# Designing a nanobody against BamE

The surface covered by this nanobody was built around a helical stretch of its target, the outer membrane protein assembly factor BamE from Clostridia. The patch mixed charged and polar side chains with exposed hydrophobic ones and extended onto neighbouring loops and strands. The structures and binding effects described here all came from prediction, and none was measured.

Target sequence: MKEFVWKHKKLTVIGFAILFFFSRNIIIHTFSTEKWEKYPENRVDMVDDLLEKNELLGMTKQEVFLLLGQPTENAYFKTENNMVYYLGPERGLIRIDSEWLVLEIQENRVSKVDICRD

Starting nanobody: EVQLVESGGGLVQPGGSLRLSCAASGRTSSIRSMAWFRQAPGQEREFVAGILWKTGASLYADSVRGRFTNSRDNSKNTLYLQMNSLRAEDTAVYYCAAVESGDLDDVKDVDSWDYWGQGTLVTVSS

Numbering runs sequentially along each chain, without an antibody numbering scheme. Mutations always refer to the binder, and BamE residues are marked as the target's.

In the starting model, R32 of CDR1 formed a salt bridge with target E63. In CDR2, L52 lay against target E63, A57 against target L67, and L59 against target E37, F65 and L66. Framework R65 paired with target E37. In CDR3, the backbones of G102 and D103 hydrogen-bonded to target N108, D105 paired with target K61, and V107 rested on target Q62, F65 and L66. Each candidate was made from the current lead, initially this design, and compared with it.

## Candidate 1: S33L

S33, in CDR1, only grazed target E63 and L66. Replacing it with leucine reduced predicted binding, and the starting design remained the lead. No reliable pose emerged, but a plausible explanation was that the space beside the helix was too tight for leucine.

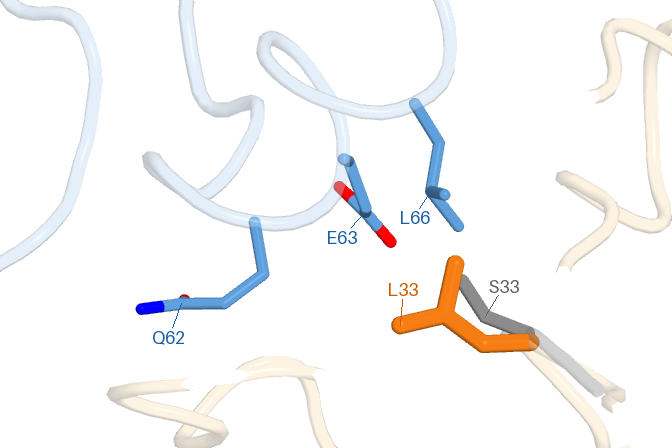
S33L beside target Q62, E63 and L66, with the old side chain gray, the new one orange and target residues blue, as in all the close-ups. Dashes in these pictures mark polar contacts in a single prediction; the text follows the consensus of the predictions, so the two can differ.

## Candidate 2: R32Y

Tyrosine replaced the CDR1 arginine that paired with target E63 while sitting near the like charge of target R109. The candidate came out behind in the prediction and was dropped. Its placement was uncertain, though tyrosine could not have kept the salt bridge, which was probably worth more than relief from the nearby positive charge.

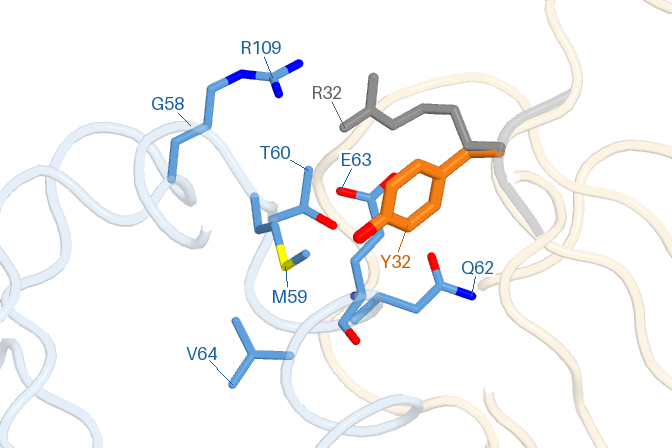
R32Y superimposed on the lead's pose, among target residues including T60, E63 and R109.

## Candidate 3: S101D/L104M

Both mutations lay in CDR3, where S101 had no stable contact and L104 brushed target Q62 and N108. The pair was predicted to boost binding and became the current lead.

D101 hydrogen-bonded to target N108 and formed a salt bridge with target R109, while M104 only skimmed target Q62. Binder R32 also settled against target T60. An acid facing an arginine offered the clearest explanation, although neither mutation was tested alone.

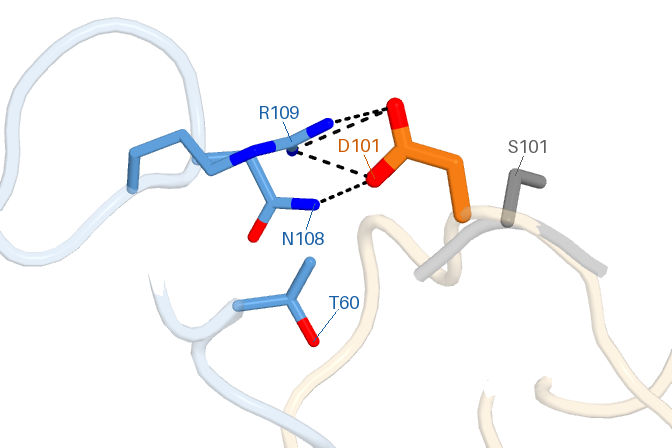
S101D with target T60, N108 and R109.

## Candidate 4: S33K/L52Y

S33 lightly touched target E63 and L66, and L52 of CDR2 rested on target E63 and L67. With lysine and tyrosine in their places, predicted binding was greatly reduced, and the pair was discarded. The complex could not be modelled with confidence. Two larger side chains may have crowded the same stretch of helix, but their effects could not be separated.

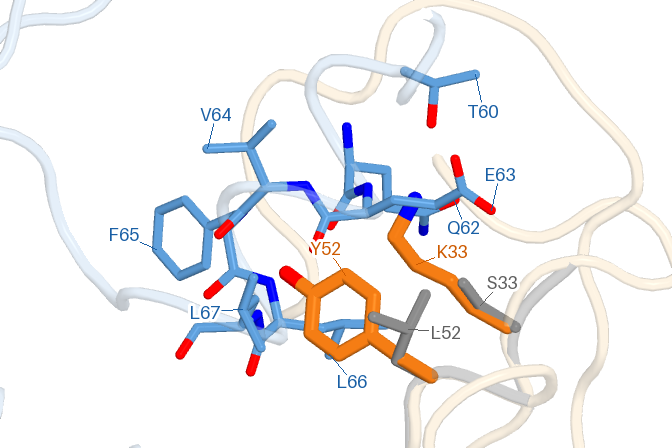
S33K/L52Y overlaid on the lead's pose, near target residues including E63, L66 and L67.

## Candidate 5: S33G/D105G

Glycines replaced S33, at the edge of target E63 and L66, and D105 of CDR3, which in the current lead only grazed target K61 and F65. The calculation disfavored this candidate, so the lead stood.

G33 kept a faint contact with target L66, and G105 had no steady partner. Binder V99 and W113 gained packing on target Q62 and L66, respectively, while R32 lost its contact with target T60. The glycines may have loosened the loops or removed a useful charge near target K61.

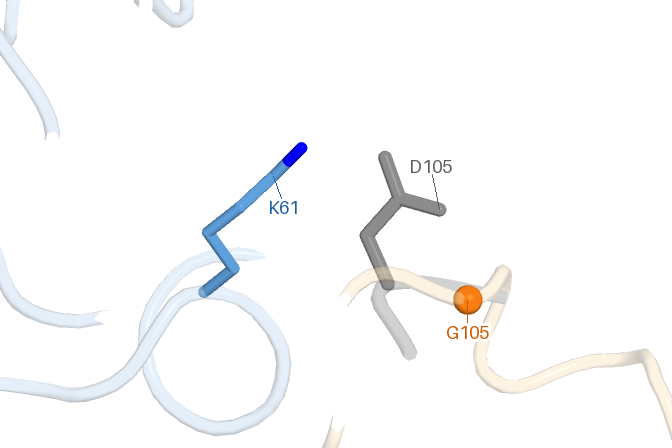
D105G next to target K61.

## Candidate 6: L52N

The leucine lying against target E63 and L67 became a polar residue of similar size. Predicted binding was essentially unchanged, and the mutation was not kept at this stage.

N52 still lay against target E63 and now hydrogen-bonded to its backbone. Binder A57 covered target L67, R32 bonded to the backbone of target G58, and S33 bonded to target Q62. These gains apparently just offset the loss of leucine's hydrophobic packing.

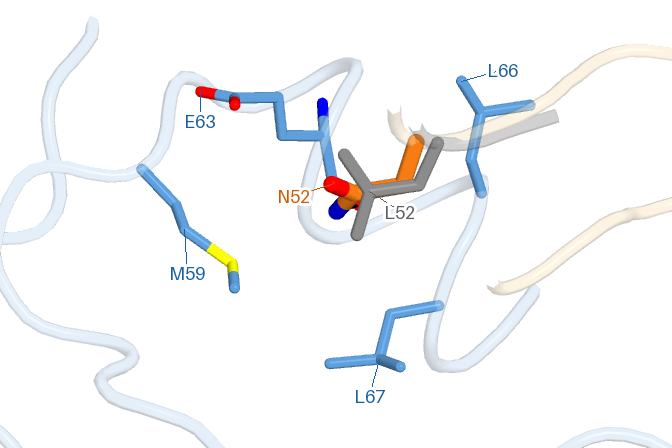
L52N with target M59, E63, L66 and L67.

## Candidate 7: K108Y

K108, in CDR3, had no lasting contact with the target. Tyrosine at this position was predicted to bind better, and the candidate became the current lead. The new ring packed against target F65. Because this was a single mutation, the gain could be assigned to it, most likely because an aromatic ring covered exposed hydrophobic surface that lysine had left unused.

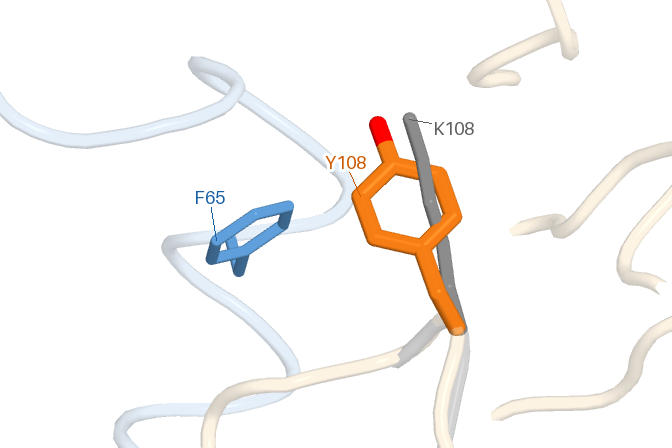
K108Y beside target F65.

## Candidate 8: S33T/L52N/V99A

In the current lead, S33 brushed target Q62, E63 and L66, L52 rested on target E63 and L67, and V99 of CDR3 grazed target Q62. The triple mutant came out ahead in the prediction, and all three mutations were carried forward.

Binder T33 hydrogen-bonded to target Q62 and fitted against target Q62, E63 and L66. N52 again bonded to the backbone of target E63, with A57 covering target L67. A99 remained marginal, and V107 lost its packing on target Q62. Threonine plausibly suited the site by keeping a hydroxyl while adding only a methyl group. L52N alone had been neutral in an earlier lead, which pointed to the other mutations or to the combination.

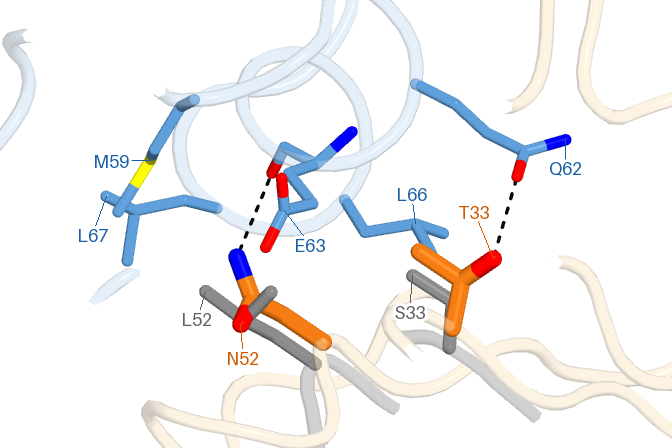
S33T and L52N with target M59, Q62, E63, L66 and L67.

## Candidate 9: T33W/S58I/V107L

Binder T33 was bonded to target Q62 and nestled against target E63 and L66. S58 of CDR2 lightly touched the target's own T33 and L66, and V107 lay on target F65 and L66. Enlarging all three was predicted to diminish binding sharply, and the lead was retained.

The nanobody adopted a different pose, in which none of the new side chains held a stable contact. Tryptophan at the snug position 33 was a reasonable suspect, though the other mutations could also have contributed.

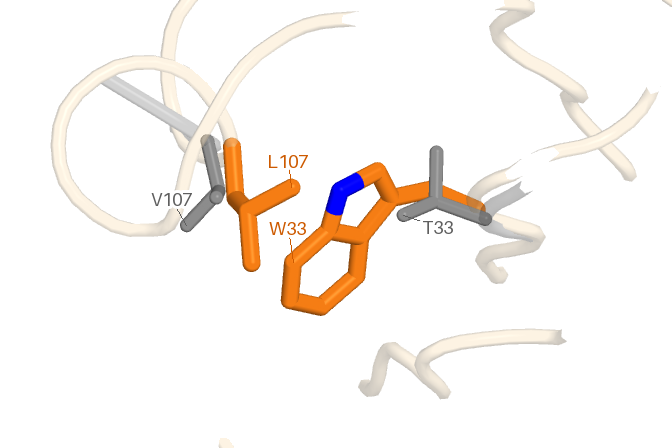
T33W and V107L, with the previous binder superimposed on the candidate's pose and no target residue near enough to draw.

## Candidate 10: S58N/G102P/S112H

S58 skimmed target T33 and L66, while two CDR3 residues made hydrogen bonds through their backbones: G102 to target N108 and S112 to target Q62. This candidate was strongly disfavored by the calculation and set aside.

No dependable pose was found. Proline lacks a backbone NH and restricts the chain's shape, so it may have distorted CDR3, but this could not be disentangled from the other two mutations.

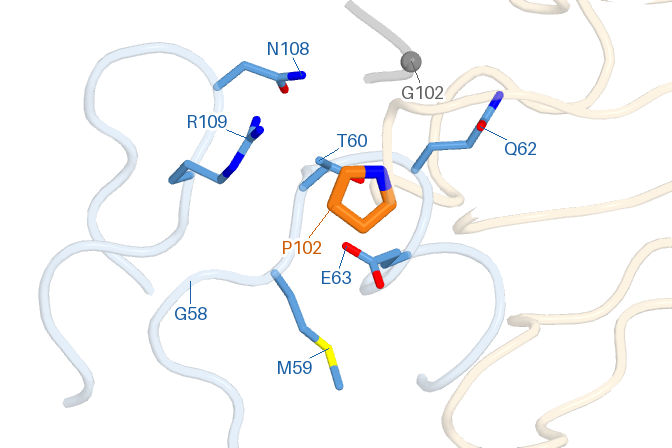
G102P placed on the lead's pose, among target residues including Q62, N108 and R109.

## Candidate 11: K54Q

K54, in CDR2, made only glancing contact with target E55. Glutamine left predicted binding about the same and was not adopted. It made an equally light contact with target E63, suggesting a peripheral position where the positive charge added little.

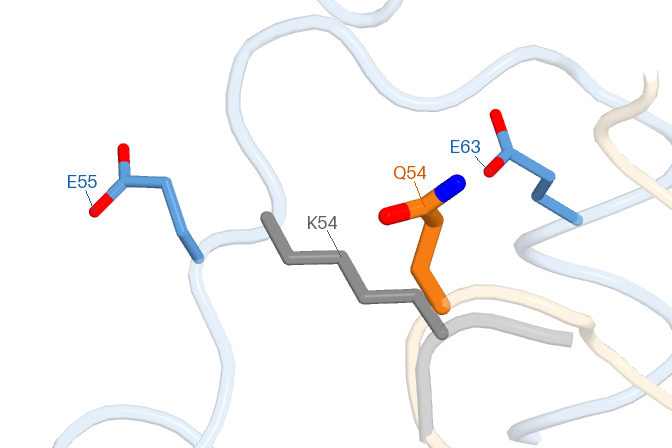
K54Q with target E55 and E63.

## Candidate 12: S58D/L59N/D101E

S58 lay at the fringe of target T33 and L66, L59 covered target F65 and L66, and D101 paired with target R109. The three mutations together were predicted to bind far worse, leaving the lead in place.

Without a trustworthy pose, the cause remained open. N59 would have put a polar group on a hydrophobic patch, D58 would have added an acid in the neighbourhood of target E37, and the longer E101 might have misaligned the salt bridge.

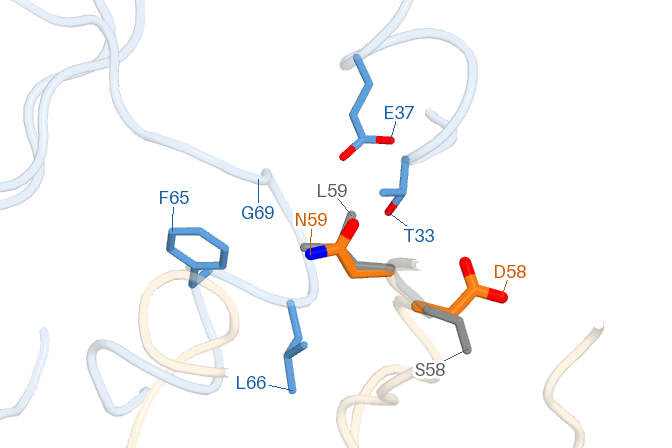
S58D and L59N overlaid on the lead's pose, with target T33, E37, F65, L66 and G69.

## Candidate 13: R32K

R32 lay against target T60 and E63 and formed a salt bridge with the latter, close to target R109. Lysine preserved the charge. Predicted binding was reduced, so arginine stayed.

K32 still touched target E63 and remained near target R109, but the salt bridge and the packing on target T60 were gone. Together with R32Y, this suggested that the site needed arginine's reach and broad guanidinium group as well as its charge.

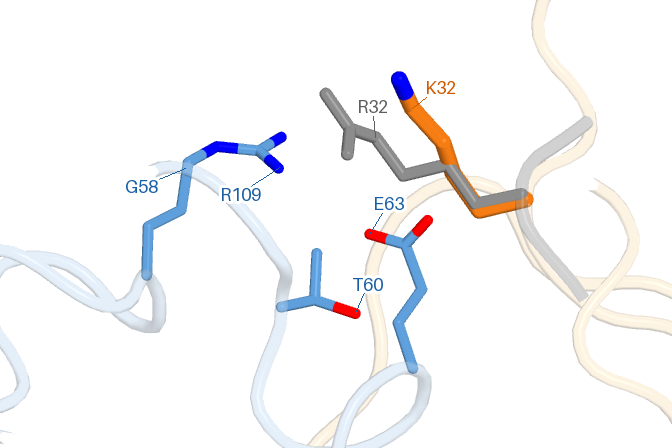
R32K with target G58, T60, E63 and R109.

## Candidate 14: S112G

S112 hydrogen-bonded to target Q62 through its backbone. Removing its side chain improved predicted binding, and this candidate became the current lead.

G112 kept the bond. Elsewhere in CDR3, G102 gained a backbone-to-backbone hydrogen bond with target Q62, and M104 packed on target K61 and F65, while V107 lost its contact with target L66. The benefit seemed indirect, with glycine perhaps letting the loop settle closer to the helix.

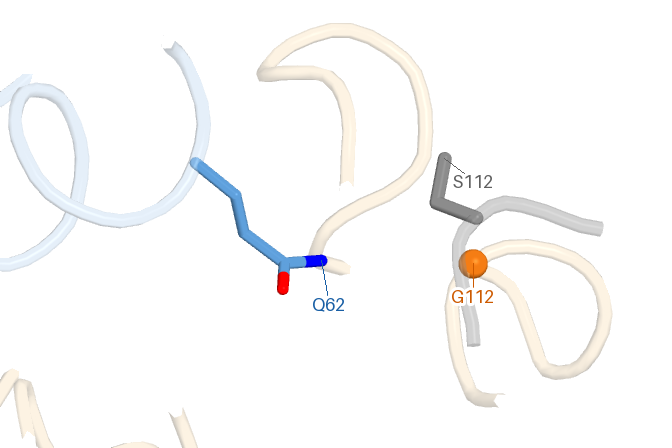
S112G beside target Q62.

## Candidate 15: G50N/S58P

In CDR2, G50 just reached target L66, and S58 just reached target T33 and L66. The double mutant fell far behind in the prediction and was not pursued. The pose changed, and neither new residue kept a steady contact. Asparagine may have lacked room, or proline may have deformed the backbone next to L59.

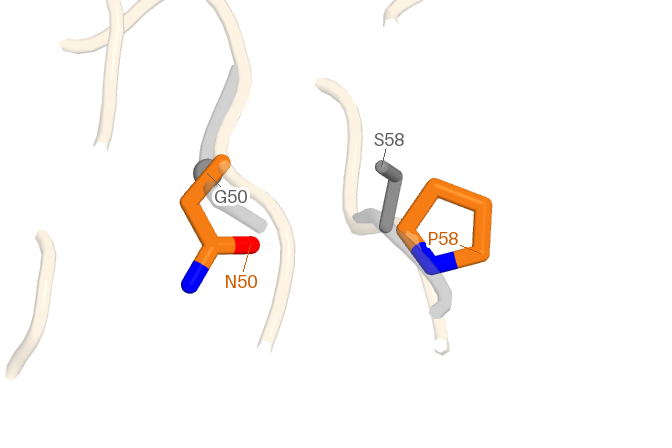
G50N and S58P, with the previous binder superimposed on the candidate's pose and no target residue within drawing range.

## Candidate 16: G102Y

The backbone of G102 hydrogen-bonded to target N108 and to the backbone of target Q62. Tyrosine here was predicted to diminish binding severely, and glycine was retained.

Y102 found no stable partner. D101 also lost its backbone bond to target N108, and M104 came away from target K61 and F65. The loop probably needed glycine's small size or backbone freedom to approach so closely, consistent with the earlier candidate containing G102P.

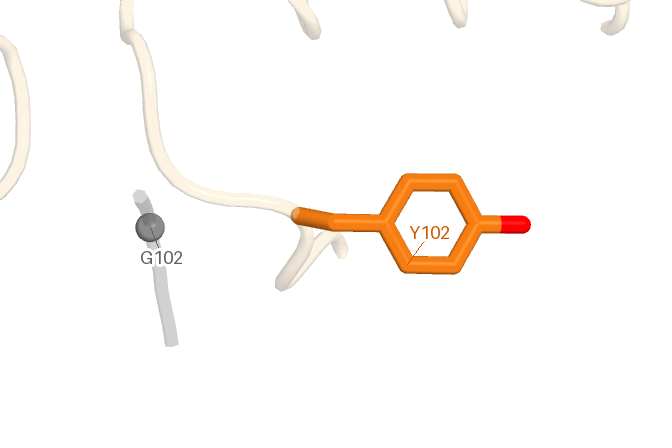
G102Y, with the previous binder superimposed on the candidate's pose and no target residue close enough to show.

## The final design

Candidate 14 was the best design overall, carrying S33T/L52N/V99A/S101D/L104M/K108Y/S112G. It was predicted to bind far better than the starting nanobody, with a confidently modelled interface.

Final nanobody: EVQLVESGGGLVQPGGSLRLSCAASGRTSSIRTMAWFRQAPGQEREFVAGINWKTGASLYADSVRGRFTNSRDNSKNTLYLQMNSLRAEDTAVYYCAAAEDGDMDDVYDVDGWDYWGQGTLVTVSS

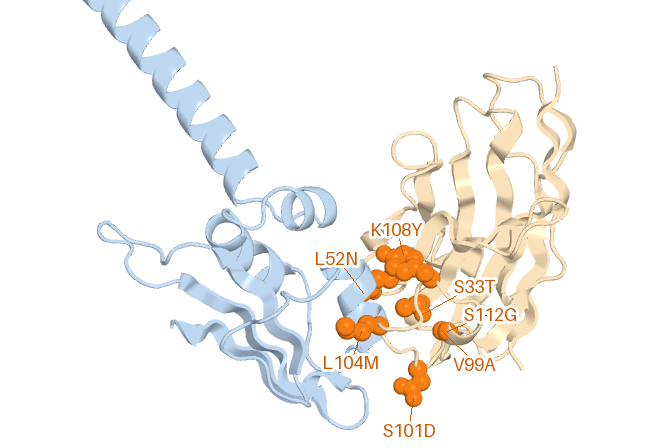
The whole final complex, with the target pale blue, the binder pale orange and side chains that differ from the start as orange spheres.

## What this target wants from a binder

The predictions favored hydrogen bonds and salt bridges around target Q62 and E63. Arginine at binder position 32 paired with target E63, a small hydroxyl-bearing threonine at 33 bonded to target Q62, and asparagine at 52 reached the backbone of target E63, although leucine did about as well when compared directly. On either side, binder aspartates met positive charges: D101 engaged target R109 and N108, and D103 paired with target K61.

The hydrophobic part of the patch called for nonpolar cover. Binder L59, M104, V107 and Y108 gathered around target F65, with the aromatic ring at 108 individually supported. M104 also reached target P71 and M83, L59 covered target L66, and binder T55 and A57 lay on target L67. Glycines at 102 and 112 appeared to let the CDR3 backbone bond closely to the target.

The calculations argued against replacing R32, even with lysine, and against bulky side chains at 33 or 102. Candidates that introduced proline, altered S58 or made position 59 polar also fared poorly, but those warnings were less certain because each came from several mutations made together.